Q: What chemical problem does this site on the DUF4143 domain-containing protein from the Terrabacteria group pose?

A: Its mostly helical surface mixes aromatic and aliphatic side chains with charged ones. A binder has to cover the oily parts without stranding polar groups away from water. Every structure and binding outcome here is a prediction from modeled complexes, not a measurement.

Q: These are the sequences, the second being a 79-residue minibinder.

Target: MTEGTECDNISKTLKNDQSEITRKTVSKYIGYLENAFLFYEAKRYDLKGKKYLANNSKYYLCDTSFRYAVNGTRNMDFGRVYENIVYLELRRRGYEVYVGKLYKKEVDFVAKKREAQIYIQVSDNISDEKTFEGEYSPLLAIRDAYPKMIIARTHHETYDYKGVQVVDICRWLRE

Starting binder: MSEENEAKFFRILALALRLAALGTPEGIKEGAEIYKELLEPPFGESGKIYFKELEKQFQTKPQLKKAFDRILKYAEENQ

Structure prediction before any mutation:
């Protein structure tokens, strides 16, 4: 009788210890999860002149960008969610993040970290040929050797298209 | 679970929660599908344990709780 009770107490103690480790681990990441819902600001960077455009900022809102919010629309699409998540992760990896401007075109992100620089387009679905071309065309217009990539929900292995790396967002988040 | 896998778990969870936060059937469905991936290797049983603790800690975090509740309801209704 008493021996079975001690065995149960030991089992409960081990579960409590694991529960405390679990609690501390989850607490460690709560802030990161909350940041995924925050408003972000990214300044524009002129890719031709390689200079910052101090008075032109793009803001990332929880459900909409500034452009969409002006029309009173509540339209949120997966692309905006993916952009917010990619922005958060780039900042976590230590990059300074900008919106790239090349003439009249925009590149979603220019990520800069010391001597490293990456150009990133973010999309939901690139299975449509016209949509895919719209994503890679601005990247191909950038005339330097820095890495260029498209992050989208592809459900496929990473591949290269004309020097542009195409990667699934969930796979990229695991890297 | 290693510290590396912990970080991966929470990065992917952030995506799932943000999709569910859209409130649309499509966003909730995709968020729930990613949630199910977090229950598979390399996370497996650790993922289940983390989700039980997340439910507790989200009680004081309304945005996170709302998004997570949508995922859980969808997963329960579509077993």
């Amino acid at each position: 009788m008493t021996e079975g009770t001690e065995c149960d107490n030991i089992s409960k103690t081990l579960k409590n210890d694991q529960s405390e480790i679990t609690r501390k681990t989850v607490s460690k990441y709560i802030g990161y999860l909350e940041n995924a819902f925050l408003f972000y600001e990214a300044k524009r960077y002129d890719l031709k002149g390689k200079k910052y455009l101090a008075n032109n900022s793009k803001y990332y809102l929880c459900d909409t960008s500034f452009r969409y919010a002006v029309n009173g629309t509540r339209n949120m699409d997966f692309g905006r969610v993916y952009e917010n998540i990619v922005y958060l992760e780039l900042r976590r990896r230590g990059y300074e993040v900008y919106v790239g401007k090349l003439y009249k075109k925009e590149v979603d992100f220019v990520a800069k970290k010391r001597e490293a620089q990456i150009y990133i387009q973010v999309s939901d679905n690139i299975s449509d040929e016209k949509t895919f071309e719209g994503e890679y065309s601005p990247l191909l217009a950038i005339r330097d050797a820095y890495p260029k990539m498209i992050i989208a929900r592809t459900h496929h292995e990473t591949y290269d298209y004309k020097g542009v790396q195409v990667v699934d967002i969930c796979r990229w988040l695991r890297e | 679970m290693s510290e590396e896998n912990e970080a991966k778990f929470f990065r992917i969870l952030a995506l799932a929660l943000r999709l569910a936060a859209l409130g649309t059937p499509e966003g909730i469905k995709e968020g729930a599908e990613i949630y199910k991936e977090l229950l598979e290797p390399p996370f497996g049983e650790s993922g289940k344990i983390y989700f039980k603790e997340l439910e507790k800690q989200f009680q004081t975090k309304p945005q996170l709780k709302k998004a997570f509740d949508r995922i859980l309801k969808y997963a329960e209704e579509n077993q």

Round one puts arginine in place of the binder's Lys8 and alanine in place of Gly27. What happens?

A: The variant scores above the start and becomes the parent sequence, the base for further changes. Like the lysine, Arg8 lies against target Arg174 and hydrogen bonds to its backbone. Ala27, in the second helix, rests on target Phe78, which glycine only grazes, and binder Ala14 picks up target Tyr32. The added methyl may help, but the two changes share the credit.

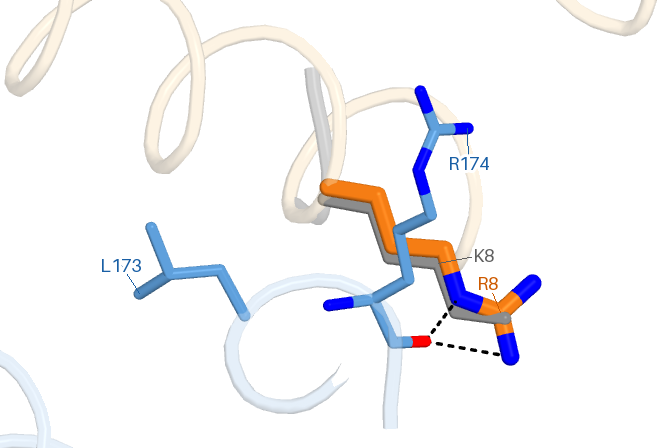
Arginine in place of Lys8 near target Leu173 and Arg174, with the old side chain gray, the new one orange and target residues blue. Dashes in these pictures mark polar contacts in a single prediction; some don't hold up in repeat predictions, and the text doesn't count them.

Q: What about tryptophan in place of Arg18 and aspartate in place of Glu53?

A: That scores far below the parent sequence, which stays. Arg18, in the first helix, hydrogen bonds to the backbone of target Ala36 and Cys62. Tryptophan reaches more hydrophobic residues but loses the Cys62 bond, while the shorter Asp53 lets go of target Arg23. Extra oily contact apparently cannot make up for these losses.

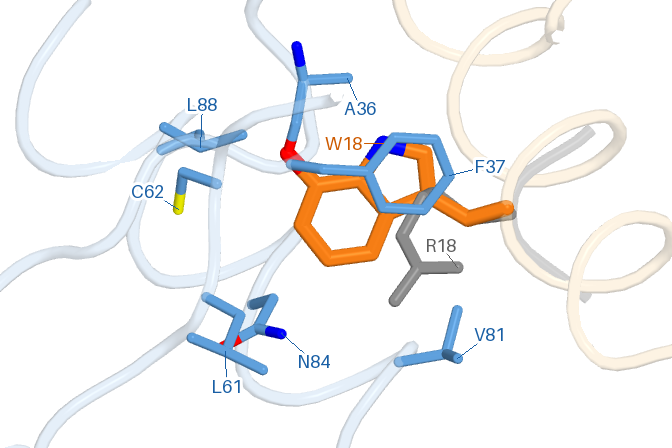
Tryptophan in place of Arg18, with target Ala36, Phe37, Cys62 and Val81.

Q: And arginine in place of Phe10, with isoleucine in place of Glu53?

A: This pair scores far below the parent sequence and is dropped. No reliable binding arrangement emerges, so the new contacts are unknown. Phe10 ordinarily sits on target Val26, Tyr29 and Leu33, a plausibly poor home for a charge, though removing Glu53 may matter too.

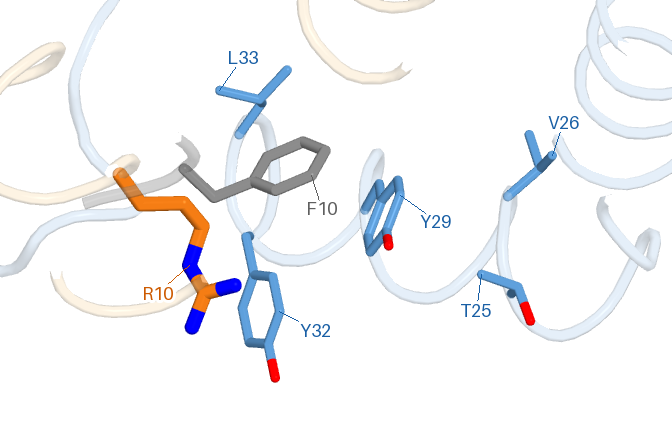
Arginine in place of Phe10, beside target Val26, Tyr29 and Leu33.

Q: Round four has alanine in place of Arg11 and leucine in place of Phe51. How does it fare?

A: It scores above the parent sequence, and both changes carry forward. Arg11 forms a salt bridge with target Glu89 and backbone hydrogen bonds, but also sits near the positive target Arg92. Alanine simply touches target Leu173, so relief from repulsion may outweigh the lost bonds. Position 51 has no lasting target contact either way, and its share is unknown.

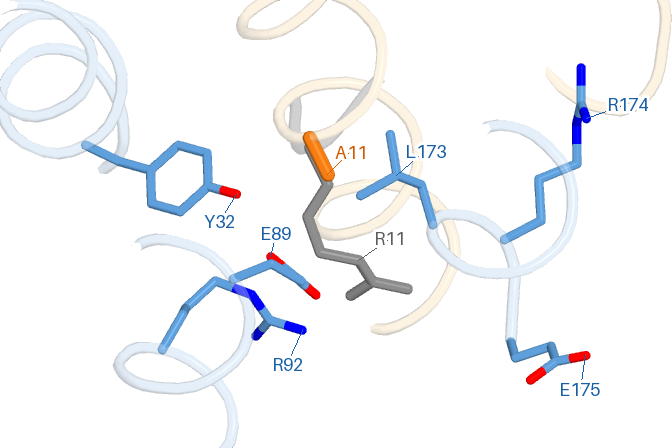
Alanine in place of Arg11, near target Glu89, Arg92 and Leu173.

Q: What comes of aspartate in place of both Ala14 and Glu26?

A: The design scores far below the parent sequence and is set aside. Ala14 touches target Tyr32, whereas aspartate lands against target Leu33 and Ile85, probably a costly place to shed water. Binder Phe10 and Leu13 also lose Leu33. Position 26 only brushes target Phe78 in both versions.

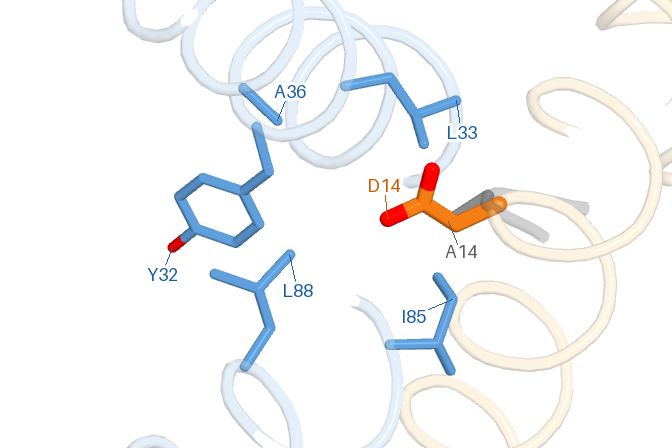
Aspartate in place of Ala14, among target Tyr32, Leu33 and Ile85.

Q: How about aspartate in place of Phe10 and leucine in place of Ala11?

A: It scores below the parent sequence, so neither is kept. The binder shifts: Asp10 abandons the phenylalanine's hydrophobic patch, and Leu11 meets target Leu88 and Glu89 instead of Leu173. Binder Glu6 and Leu13 lose their partners too, suggesting that this stretch helps seat the first helix.

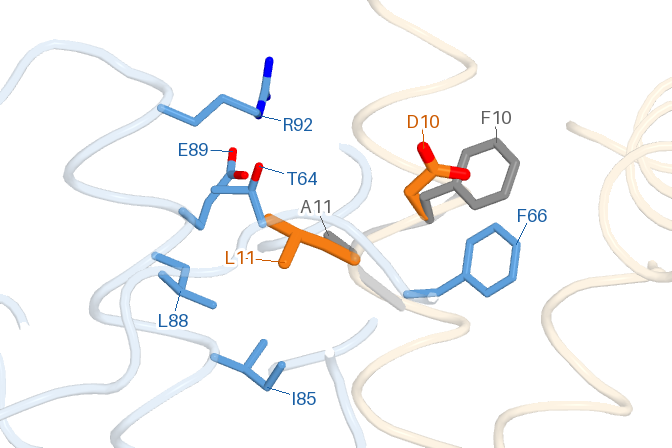
Leucine in place of Ala11 and aspartate in place of Phe10, with the old binder overlaid on the new pose near target Phe66, Leu88 and Glu89.

Q: Round seven brings arginine in place of Glu37 and asparagine in place of Leu54. The result?

A: It scores about level with the parent sequence, which is retained. Position 37, in the second helix, trades a salt bridge with target Arg174 for contact with target Cys170 and like charges nearby, Arg153 and Arg174. Asn54 still touches target Val26. The salt bridge seems dispensable, unless other effects offset its loss.

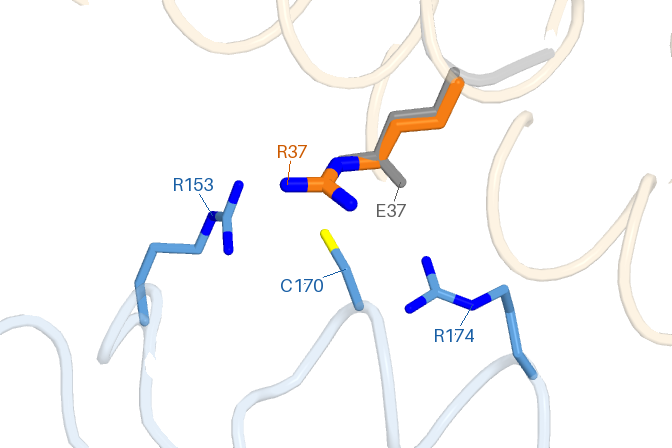
Arginine in place of Glu37, near target Arg153, Cys170 and Arg174.

Q: And isoleucine in place of Leu13, with aspartate in place of Glu30?

A: The variant scores far below the parent sequence and is discarded. It has no trustworthy modeled pose. In the parent, Leu13 touches target Leu33, while Glu30 lies on target Phe78 and pairs with Arg153. Aspartate may be too short, or isoleucine's branching may suit the helix poorly.

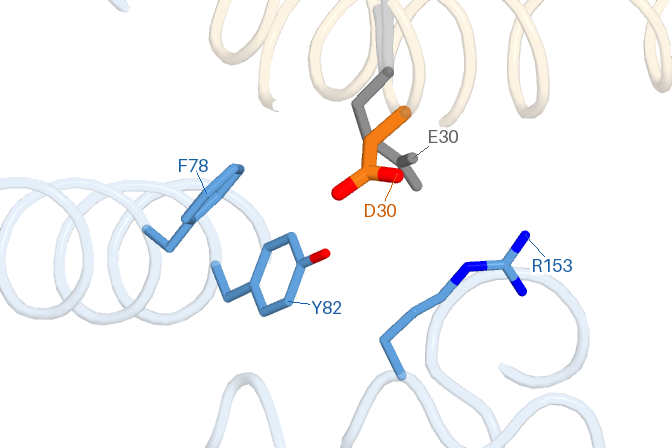
Aspartate in place of Glu30, with target Phe78, Tyr82 and Arg153.

Q: What does isoleucine in place of Glu37 do, alongside valine in place of Leu54?

A: Together they score above the parent sequence and form the new one. Ile37 gives up the salt bridge and nestles against target Cys170 and Arg174, and binder Ile12 gains Cys170. Val54 keeps target Val26. Covering the cysteine without the repulsion that arginine brings could explain the gain, though valine may contribute.

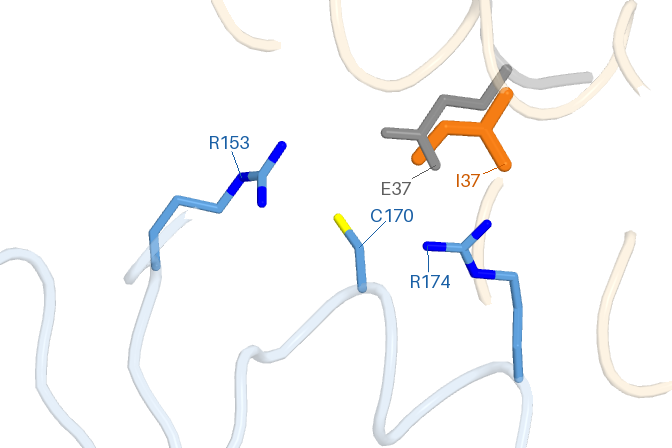
Isoleucine in place of Glu37, beside target Arg153, Cys170 and Arg174.

Q: Round ten uses isoleucine in place of Leu19 and phenylalanine in place of Leu64. How does that go?

A: It scores far below the parent sequence, and both are left behind. Ile19 keeps target Phe78, Val81 and Tyr82, but Phe64, in the fourth helix, exchanges target Phe37 for Ile30. Binder Arg18 loses its Cys62 bond, and Ile12 loses Cys170. Altered shapes may unsettle the fit, though these contacts only partly explain so large a drop.

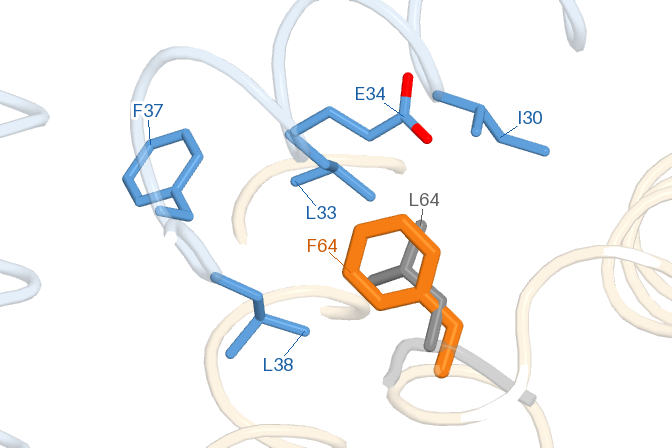
Phenylalanine in place of Leu64, with target Ile30, Leu33, Glu34 and Phe37.

Q: What of glutamate in place of Arg18, again with isoleucine in place of Leu19?

A: This also scores far below the parent sequence, which stands. In this parent, Arg18 donates hydrogen bonds to the backbone of target Ala36, Leu61 and Cys62. Glutamate cannot donate to carbonyls, and its charge ends up by target Phe37 and Ile85. Ile19 keeps its partners, but appears in both poor results and cannot be cleared.

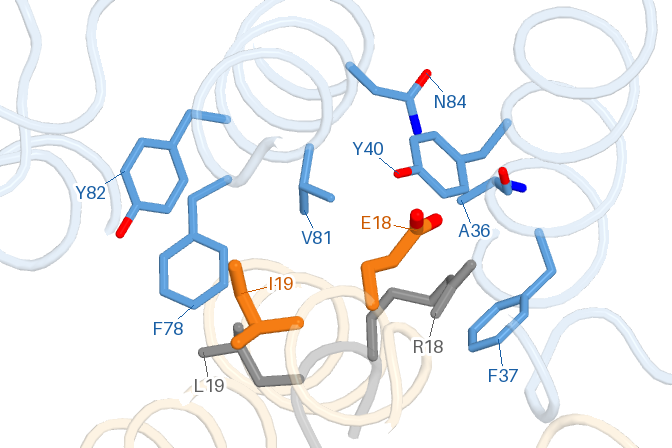
Glutamate in place of Arg18 and isoleucine in place of Leu19, near target Ala36, Phe37, Phe78 and Val81.

Q: And tyrosine in place of Ala7, with tryptophan in place of Arg18?

A: The pair scores far below the parent sequence and is not adopted. Tyr7 makes fuller contact with target Tyr29 and Arg92, but Trp18 lies on target Val81, Asn84, Ile85 and Leu88 with none of arginine's backbone bonds. Losing that anchor is the likelier cause.

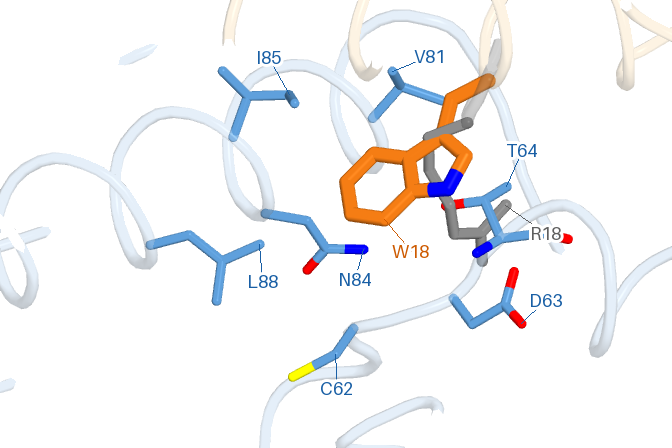
Tryptophan in place of Arg18, among target Cys62, Val81, Ile85 and Leu88.

Q: Round thirteen has lysine in place of Glu30 and leucine in place of Gln57. What follows?

A: It scores far below the parent sequence, so neither stays. Lys30 loses target Phe78 and the Arg153 salt bridge. Leu57, in the third helix, keeps target Val26 but cannot make glutamine's hydrogen bonds to target Ser27 and the Arg23 backbone. Either loss could be responsible.

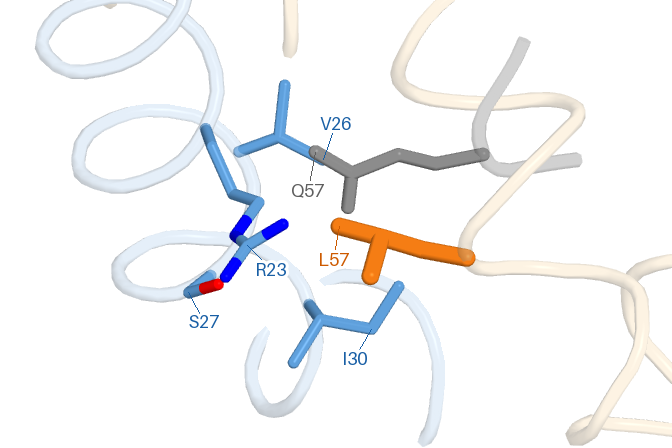
Leucine in place of Gln57, beside target Arg23, Val26 and Ser27.

Q: How about lysine in place of Ala21 and phenylalanine in place of Leu22?

A: That design scores far below the parent sequence and is rejected. Its placement is too uncertain to read contacts from. Ala21 normally meets target Phe37, and Leu22 meets target Asp77, Phe78 and Val81, so larger side chains may crowd this end of the first helix.

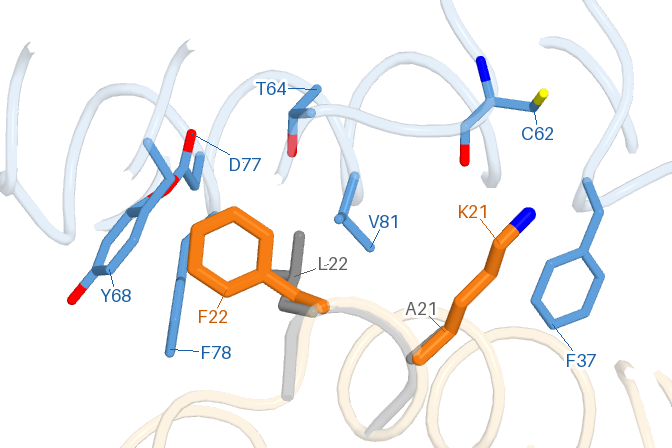
Phenylalanine in place of Leu22 and lysine in place of Ala21, overlaid on the earlier pose near target Phe37, Phe78 and Val81.

Q: And tyrosine in place of Leu17, with isoleucine in place of Arg18?

A: It scores far below the parent sequence, which is unchanged. Tyr17 still touches target Phe37. Ile18 keeps target Phe37, Val81 and Ile85 but no backbone bonds, suggesting again that hydrophobic contact alone is insufficient there.

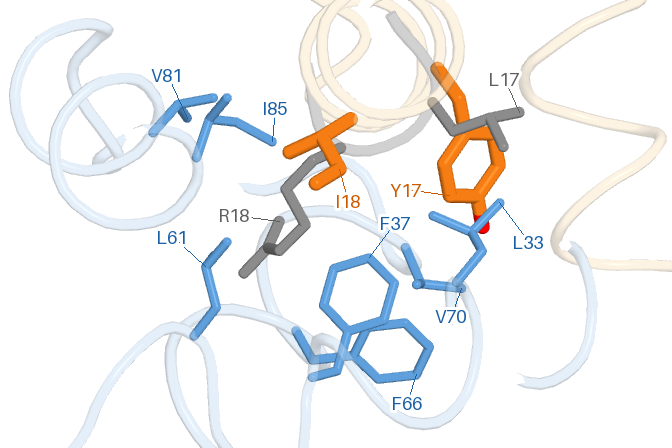
Isoleucine in place of Arg18 and tyrosine in place of Leu17, with target Phe37, Leu61, Val81 and Ile85.

Q: Which design is best overall?

A: The one from round nine, which scores far above the start and has a confidently predicted interface. It carries Arg8, Ala11, Ala27, Ile37, Leu51 and Val54.

Final binder: MSEENEARFFAILALALRLAALGTPEAIKEGAEIYKILLEPPFGESGKIYLKEVEKQFQTKPQLKKAFDRILKYAEENQ

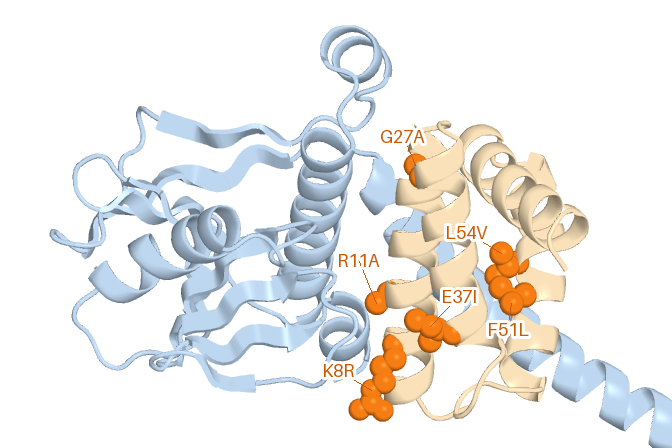
The final complex, with the target pale blue, the binder pale orange and side chains that differ from the start as orange spheres.

Q: So what does this target want from a binder?

A: Changes come in pairs, so each preference is an inference. The predictions favor a first helix laying Phe10, Leu13, Leu15, Leu19 and Leu22 over the target's hydrophobic surface, with Arg18 reaching its backbone. They favor small side chains at binder positions 11, 14 and 21, alanine at 27 against target Phe78, and isoleucine at 37 against target Cys170. Glu30 and Gln57 supply polar links to target Arg153 and Ser27. They disfavor replacing Arg18, putting charge at 10 or 14, shortening or reversing the charge of Glu30, and adding bulk at 21, 22 or 64.